# Tuning a minibinder against an alpha/beta hydrolase from *Clostridium scindens*, one variant at a time

The target is an alpha/beta hydrolase from *Clostridium scindens*.

Target sequence: MRYMEIPVRTECSQPYARLETYILDTPADKIRIARRPMVIICPGGGYEKLSYREGEPLAVHFMNQGYHACVLRYSVVPSRYPAALLELGMAMKLIHEHAQDWHVDTDKIILHGASAGGHLVASLGVFWHQKWLGKMLKV

Starting binder: QRLRDLLDASASLARAAQDEDVSEEELERKMEEYLRALREQVREEKGRDSGAALIVPVPSFGDSDESYAKEERLWRLIAEILREWAFPR

Structure prediction before any mutation:
């Protein structure tokens, strides 16, 4: 397993904004055929704090089932919309950019959000169809 | 739409889980409603050929030891539903 902390900061982001990744190892003799789904976990906490129980424990839960996992420590107060949404968008971009190296099946990405994190992931779903389409056309 | 239904079911279940006046039977019914909404979301996404991400809002039950046990059971049930989409044959 590779654990990494990758900044996902914009001008409006808090200094702690980061993507914590839990990338399962792929044996060298399986690299060509072994791609895994990934779960992006957005913890709850009312946009005022981030629940630790809804982060790493969930990541471990999904890894035990064969998923790569990551936890988005998104900006909460005093940061405001759209800081957290942009940070989630950056996390999606990072996953796609690293998909080959991390052995991620980008057709099988789950955005898992508890409470306020649920609102966040649903919001990306709305913007994803509009903004990501423009990005896909440039790639 | 199904994502809105799933969001509503998630919020309703979270409120019920924290309400002392809600019976275990009513909580179980709300859990079944949430899981049904999740299955519909998964079925809809499975029928698409796009690479769109699967959006899964989930309830938070609070910070008591009793809440943690209920959440862990729900996490297992959610994972079973998601497995059909994430790990096709």
């Amino acid at each position: 397993m590779r654990y990494m902390e990758i900044p996902v900061r914009t001008e409006c982001s808090q200094p702690y904004a980061r993507l914590e990744t839990y990338i399962l190892d792929t044996p060298a003799d399986k690299i060509r055929i072994a791609r895994r789904p990934m779960v992006i976990i957005c913890p709850g906490g009312g946009y005022e704090k981030l629940s630790y129980r809804e982060g790493e424990p969930l990541a471990v839960h999904f890894m035990n089932q064969g998923y790569h996992a990551c936890v988005l420590r998104y900006s909460v107060v005093p940061s405001r919309y759209p800081a957290a949404l942009l940070e989630l968008g950056m996390a999606m971009k990072l996953i796609h950019e690293h998909a080959q190296d991390w052995h991620v099946d980008t057709d099988k990405i789950i955005l898992h959000g508890a409470s306020a994190g649920g609102h966040l992931v649903a919001s990306l779903g709305v913007f994803w169809h509009q903004k990501w389409l423009g990005k896909m056309l440039k790639v | 739409q199904r994502l809105r239904d799933l969001l509503d079911a998630s919020a309703s279940l979270a409120r019920a889980a924290q309400d002392e006046d809600v019976s275990e039977e009513e909580l179980e019914r709300k859990m079944e409603e949430y899981l049904r909404a999740l299955r519909e979301q998964v079925r809809e996404e499975k029928g698409r050929d796009s690479g769109a991400a699967l959006i899964v809002p989930v309830p938070s039950f609070g910070d008591s030891d009793e809440s943690y046990a209920k959440e862990e059971r729900l996490w297992r049930l959610i994972a079973e539903i998601l497995r059909e989409w994430a790990f096709p044959r």

Everything below, structures and binding changes alike, comes from a computational model that judges predicted interfaces; none of it was measured.

## 1. Ala79Ile + Pro88Ser

Given Ala79Ile + Pro88Ser, the model would expect improved binding, so this variant became the reference. Position 79 is on the binder's helix 3. Ala79 only grazed the target's His61 and Gln65, whereas Ile79 packed against His61, Phe62 and Gln65. At the C-terminal end, Pro88 had rested on the target's Lys108, and Ser88 hydrogen-bonded to that lysine instead. Nearby, the binder's Glu72 picked up a hydrogen bond to His61, while the backbone of Trp75 lost one. A likely reason for the gain is the larger greasy side chain at 79, which covers more of the target, but the two changes were made together and can't be separated here.

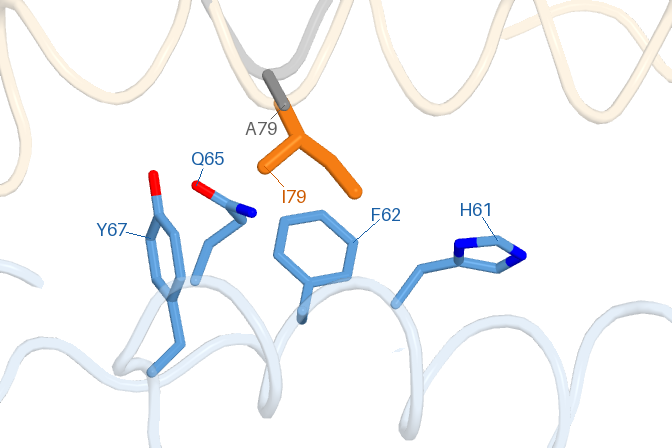
Close-up of Ala79Ile, with the old side chain in gray, the new one in orange, and the target's His61, Phe62, Gln65 and Tyr67 in blue. Throughout, dashed lines are the polar contacts of just the one model drawn; a bond that most other predictions lack is treated as absent in the text.

## 2. Leu54Tyr + Ile79Thr

Leu54Tyr + Ile79Thr in the binder, when compared with the reference, produced much looser predicted binding, and the reference stayed put. Residue 54 is on the binder's strand 1, which pairs with a target strand. Tyr54 kept its backbone hydrogen bonds to the target's Ile109 and Leu111 but lost the packing Leu54 had made on Ile110. On helix 3, Thr79 hydrogen-bonded to His61 and still touched Gln65, but gave up Phe62. Glu72 also let go of His61. Thr79 is smaller and more polar than Ile79, which probably suits Phe62 less well. How much of the damage came from Tyr54 is unknown.

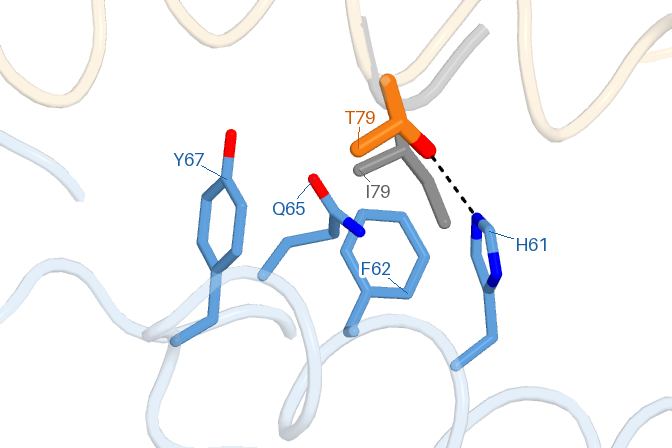
Close-up of Ile79Thr, with the target's His61, Phe62, Gln65 and Tyr67.

## 3. Leu77Glu

The Leu77Glu variant kept its predicted affinity, roughly matching the reference, and was not carried forward. Leu77 is on helix 3, the same helix as Ile79, but it had no steady contact with the target. Glu77 had none either, and no other contact shifted. Swapping a greasy residue for a charged one is a drastic change on paper. The probable reason it mattered so little is simply that the side chain doesn't meet the target. Being on the interface helix is not the same as being in the interface.

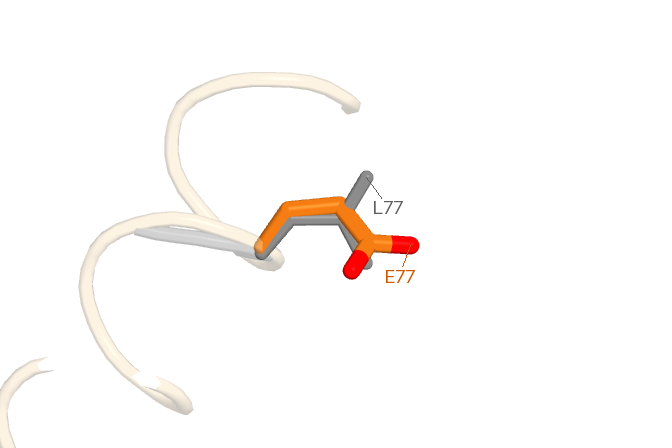
Close-up of Leu77Glu, where no target residue is close enough to be drawn.

## 4. Glu71Gln

Summary for Glu71Gln: a predicted improvement, and the new reference. Glu71, on helix 3, formed a salt bridge with the target's Arg53 but also sat close to the target's Glu54, which carries the same negative charge. Gln71 gave up the salt bridge and only brushed Glu54. Meanwhile the binder's Asp65 formed a salt bridge with Arg53, and Trp75 packed on Glu54. This was a single change, so the credit belongs to it. The likely explanation is that removing the negative charge eased the repulsion with Glu54, while Asp65 kept Arg53 paired.

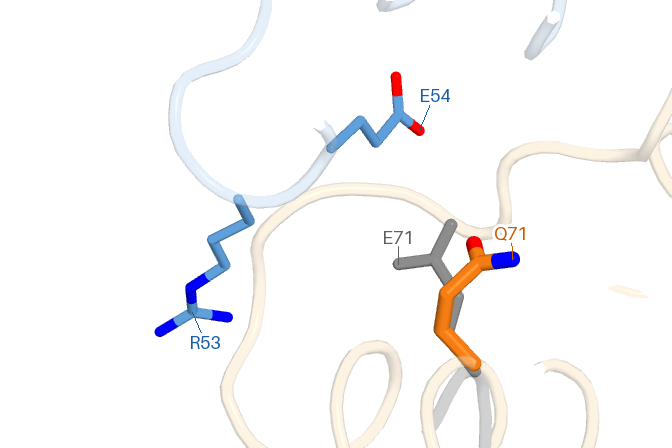
Close-up of Glu71Gln, with the target's Arg53 and Glu54.

## 5. Gln71Phe + Phe87Tyr

With Gln71Phe + Phe87Tyr, the binder was expected to bind far less tightly, so the reference held. Phe71 found no steady partner on the target, and the backbone hydrogen bond from the binder's Ser64 to Arg53 disappeared. Near the end of helix 3, Phe87 had packed against the target's Pro37, Gly66 and Tyr67; Tyr87 kept only Pro37. Tyrosine is phenylalanine plus a hydroxyl, and that extra polar group may be unwelcome in a spot that had been purely a packing contact. The pair can't tell us which change cost more.

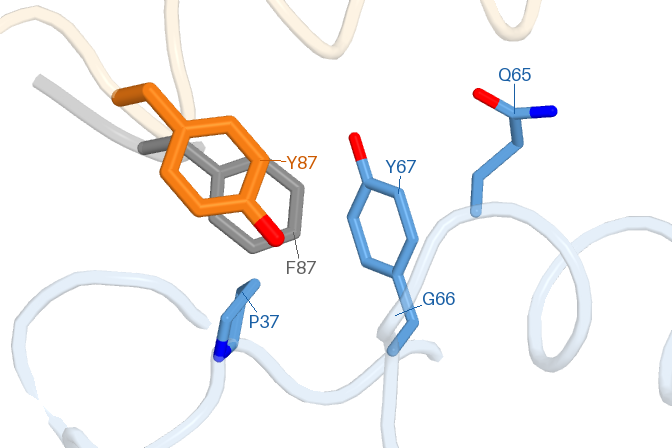
Close-up of Phe87Tyr, with the target's Pro37, Gln65, Gly66 and Tyr67.

## 6. Asp65Glu + Leu82Asp

The modeled complex suggested that Asp65Glu + Leu82Asp, versus the reference, does not noticeably change binding to the target. The reference was kept. Both changes are on helix 3. Glu65 has the same charge as Asp65 but a longer side chain, and it lost the salt bridge with the target's Arg53. Leu82 had packed on Phe62 and Ile110; Asp82 held on to Ile110 only. Two apparent losses with no predicted penalty is surprising, and the contacts don't explain it.

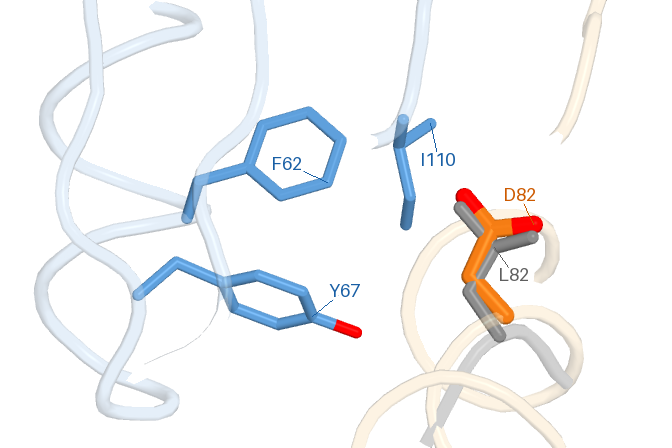
Close-up of Leu82Asp, with the target's Phe62, Tyr67 and Ile110.

## 7. Gln18Ala + Ile79Ala

Given Gln18Ala + Ile79Ala, the model would expect diminished binding, and the variant was dropped. Gln18, on helix 1, had no steady contact with the target, and neither did Ala18. Ile79 was packing on the target's His61, Phe62, Gln65 and Tyr67; Ala79 lost His61 and merely skimmed the other three. The shorter side chain at 79 is the more likely culprit, since it leaves those residues poorly covered. That agrees with the first variant, where the opposite swap was part of a gain, though neither test changed position 79 alone.

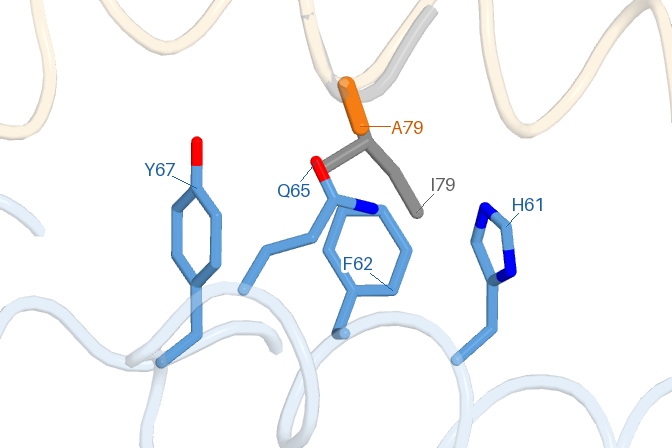
Close-up of Ile79Ala, with the target's His61, Phe62, Gln65 and Tyr67.

## 8. Ile55Leu + Trp85Thr

Ile55Leu + Trp85Thr in the binder, set against the reference, produced far looser predicted binding; the reference was unchanged. On strand 1, Ile55 had packed on the target's Leu111, Val121 and Gly125, and Leu55 kept only Leu111. On helix 3, Trp85 had covered Lys108, Ile109 and Ile110, with its backbone hydrogen-bonded to Lys108. Thr85 had no steady contact at all. Replacing a big aromatic with a small polar residue probably stripped away a good deal of packing, but Leu55 may have contributed too.

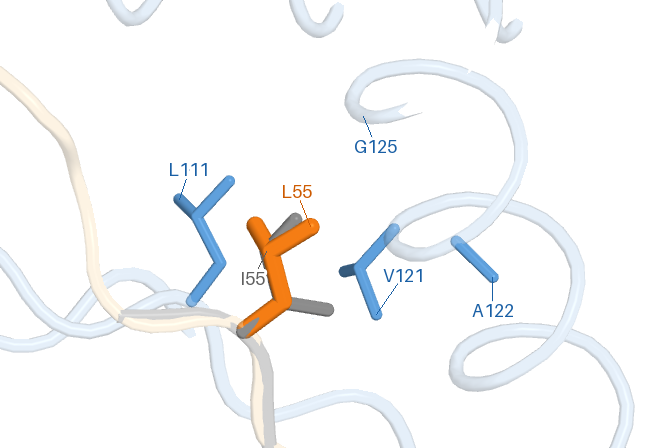
Close-up of Ile55Leu, with the target's Leu111, Val121, Ala122 and Gly125.

## 9. Tyr68Asp + Phe87Gln

The Tyr68Asp + Phe87Gln variant lost a great deal of predicted affinity and was not kept. On helix 3, Tyr68 had packed on the target's Arg53, and Asp68 formed a salt bridge with it, which looks like an upgrade. At the other end of the helix, though, Gln87 had no steady contact, where Phe87 had packed on Pro37, Gly66 and Tyr67. The probable lesson is that a new charge pair did not make up for the lost aromatic packing, though the two effects weren't tested separately.

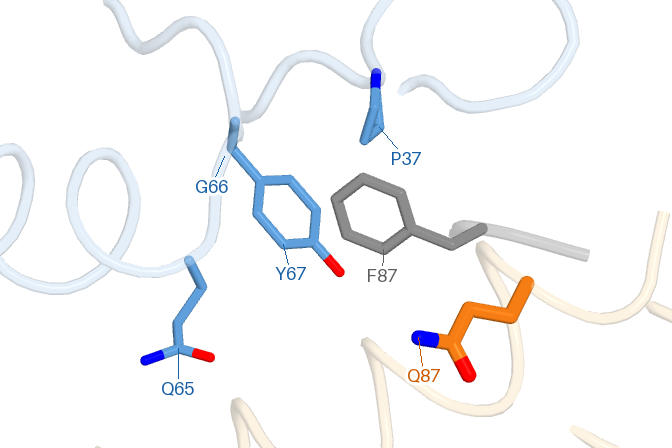
Close-up of Phe87Gln, with the target's Pro37, Gln65, Gly66 and Tyr67.

## 10. Asp63Glu + Leu82Asp

Summary for Asp63Glu + Leu82Asp: a roughly neutral change by prediction, with the reference retained. Residue 63 is in the loop before helix 3, and its backbone hydrogen-bonded to the target's Arg53 both before and after. That bond doesn't depend on the side chain, which may be why Glu63 was tolerated. Asp82 again kept Ile110 and lost Phe62, as it had alongside Asp65Glu. Arg83 also gained packing on Tyr67. Why the loss at 82 costs so little isn't clear from the contacts.

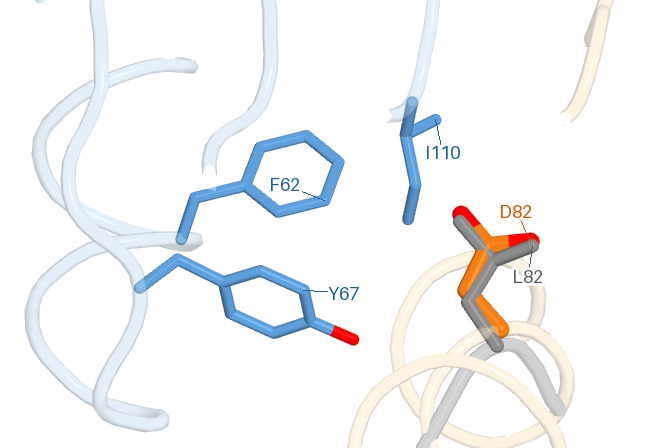
Close-up of Leu82Asp, this time made alongside Asp63Glu, with the target's Phe62, Tyr67 and Ile110.

## 11. Phe87Val

With Phe87Val, the binder was expected to bind less tightly, so the reference stood. Here position 87 changed alone. Val87 is still greasy, but it made no steady contact with the target's Pro37, Gly66 or Tyr67. Neighbors shifted as well: Arg83 lost its hydrogen bond to the backbone of Gln65, and Ala86 lost its packing on Tyr67, while the backbones of Leu82 and Ala86 gained hydrogen bonds to Tyr67 and Lys108. Valine is probably just too small to fill the space phenylalanine had occupied.

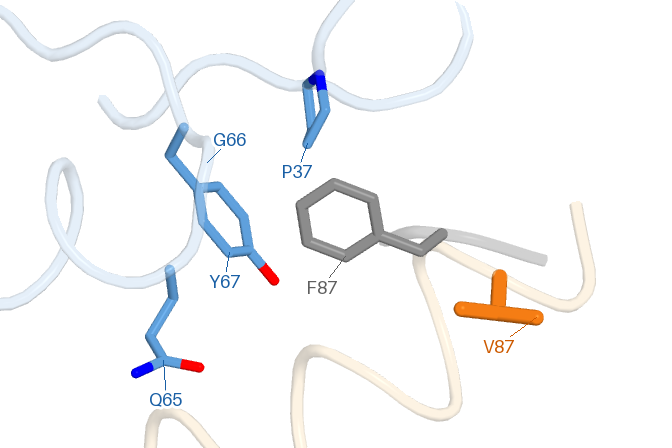
Close-up of Phe87Val, with the target's Pro37, Gln65, Gly66 and Tyr67.

## 12. Leu54Trp + Phe87Tyr

The modeled complex suggested that Leu54Trp + Phe87Tyr, versus the reference, greatly loosens binding to the target. The reference was kept. Trp54 preserved the strand's backbone hydrogen bonds to Ile109 and Leu111 but not the packing on Ile110. Tyr87 hydrogen-bonded to the backbone of the target's Gln65, yet lost Pro37, Gly66 and Tyr67. Arg83 lost its own bond to the Gln65 backbone. One inference is that the polar contact was a poor trade for the packing at 87; the bulk of Trp54 may also have hurt.

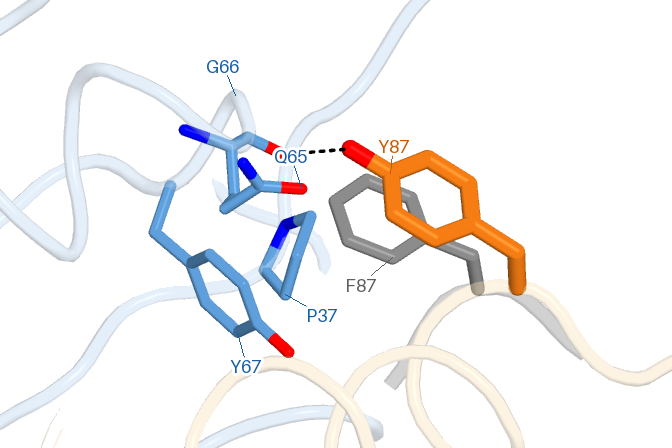
Close-up of Phe87Tyr, this time made alongside Leu54Trp, with the target's Pro37, Gln65, Gly66 and Tyr67.

## 13. Leu3Phe + Tyr68Phe

Given Leu3Phe + Tyr68Phe, the model would expect improved binding, and this variant became the reference. On helix 1, Leu3 had barely reached the target's Ala122, while Phe3 packed on it. On helix 3, Phe68 packed on Arg53 just as Tyr68 had, so the hydroxyl seems dispensable there. Trp75 gained packing on Pro57, but Leu7, Val56 and Val58 each lost a contact. The larger aromatic at position 3 may have helped, but the pair leaves the credit shared.

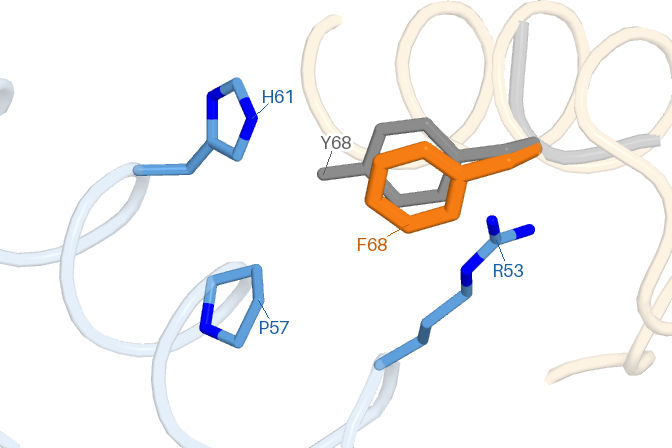
Close-up of Tyr68Phe, with the target's Arg53, Pro57 and His61.

## 14. Ala53Arg + Ser64Ala

Ala53Arg + Ser64Ala in the binder, when compared with the reference, produced roughly equivalent predicted binding, so nothing was carried forward. Binder residue 53 is in the loop leading into strand 1. Ala53 had packed on the target's Ile109 and Leu111; Arg53 reached Met92 and Trp128 instead. Ala64 kept its backbone hydrogen bond to the target's own Arg53, as expected of a bond that doesn't use the side chain. At position 53, new contacts probably just replaced old ones.

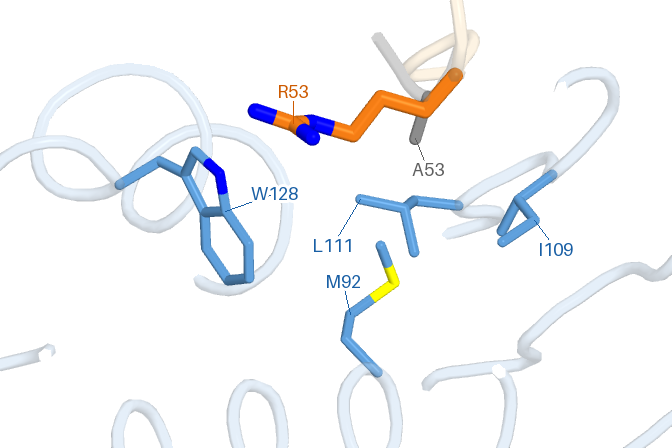
Close-up of the binder's Ala53Arg, with the target's Met92, Ile109, Leu111 and Trp128.

## 15. Ala53Pro + Ser67Gly

The Ala53Pro + Ser67Gly variant about kept its predicted affinity, and the reference remained. Pro53 held on to Ile109 and Leu111 and added Met92 and Trp128. Ser67, on helix 3, had no steady contact with the target, and neither did Gly67. More contacts at 53 brought no predicted gain, and the contacts alone don't say why. Glycine tends to make helices more flexible, which might have offset something, but that is a guess.

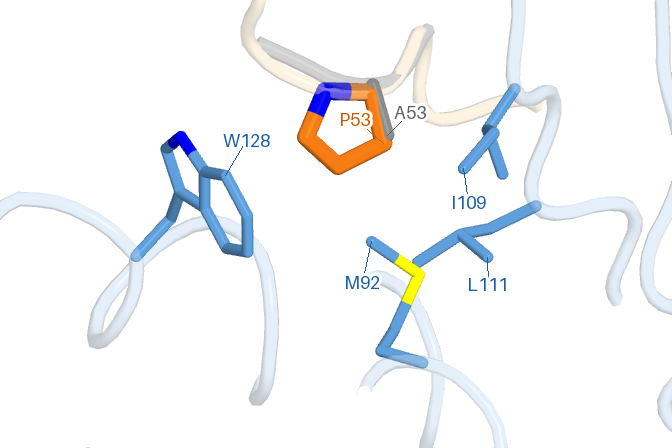
Close-up of Ala53Pro, with the target's Met92, Ile109, Leu111 and Trp128.

## 16. Leu54Ile + Val58Ser

Summary for Leu54Ile + Val58Ser: a predicted improvement, adopted as the reference. Both residues are on strand 1, and both kept their backbone hydrogen bonds to the target strand. Ile54 no longer packed on Ile110. Ser58 still packed on the target's His112 and added a hydrogen bond to it, which valine's side chain cannot make. That polar match is a plausible source of the gain, though Ile54 came along with it. Elsewhere, Gln71 hydrogen-bonded to Glu54 and Arg76 packed on His61, while the backbones of Ser64 and Trp85 each lost a bond.

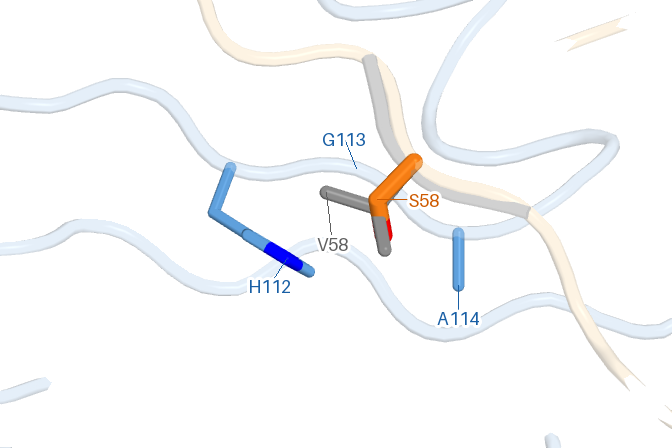
Close-up of Val58Ser, with the target's His112, Gly113 and Ala114.

That variant is the overall best, predicted to bind far more tightly than the starting binder.

Final binder: QRFRDLLDASASLARAAQDEDVSEEELERKMEEYLRALREQVREEKGRDSGAAIIVPSPSFGDSDESFAKQERLWRLIIEILREWAFSR

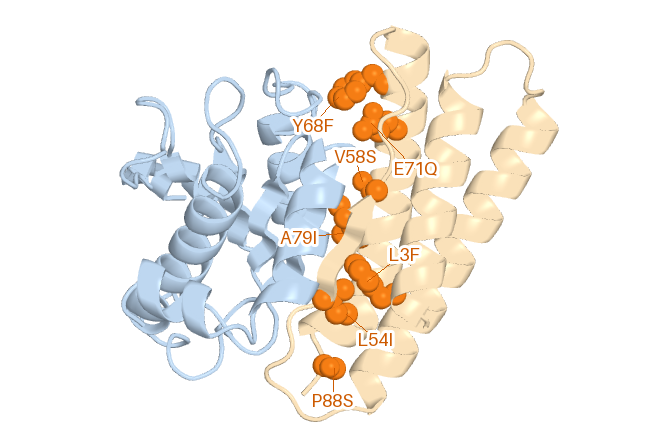
The whole final complex, target in pale blue and binder in pale orange, with the side chains that differ from the start shown as orange spheres.

## What this target wants from a binder

The predictions favor a strand that pairs with the target's Ile109–Ser115 stretch, backed by a well-packed helix 3. On the strand, position 54 did well as Leu or Ile, while Tyr and Trp appeared only in much weaker pairs. Ser at 58 looks promising next to His112.

On helix 3, position 87 has the clearest requirement: keep Phe. Val alone was worse, and Tyr and Gln fell in pairs that did far worse. Position 79 favors Ile over Ala or Thr, although always with a second change present. Trp85 is best left alone, since its only replacement, Thr, came in a much weaker pair. At 68, an aromatic looks safer than Asp.

Around the target's Arg53 and Glu54, avoid a negative charge at binder position 71; Gln there was better by itself. Asp65 can pair with Arg53, but losing that salt bridge brought no clear predicted cost.

Positions 53 and 82 tolerated quite different side chains, and Leu77 faces no target residue, so the predictions favor spending effort elsewhere. Phe3 and Ser88 came in with improved pairs, but their individual value remains unproven. More broadly, a new hydrogen bond or salt bridge did not reliably make up for lost packing.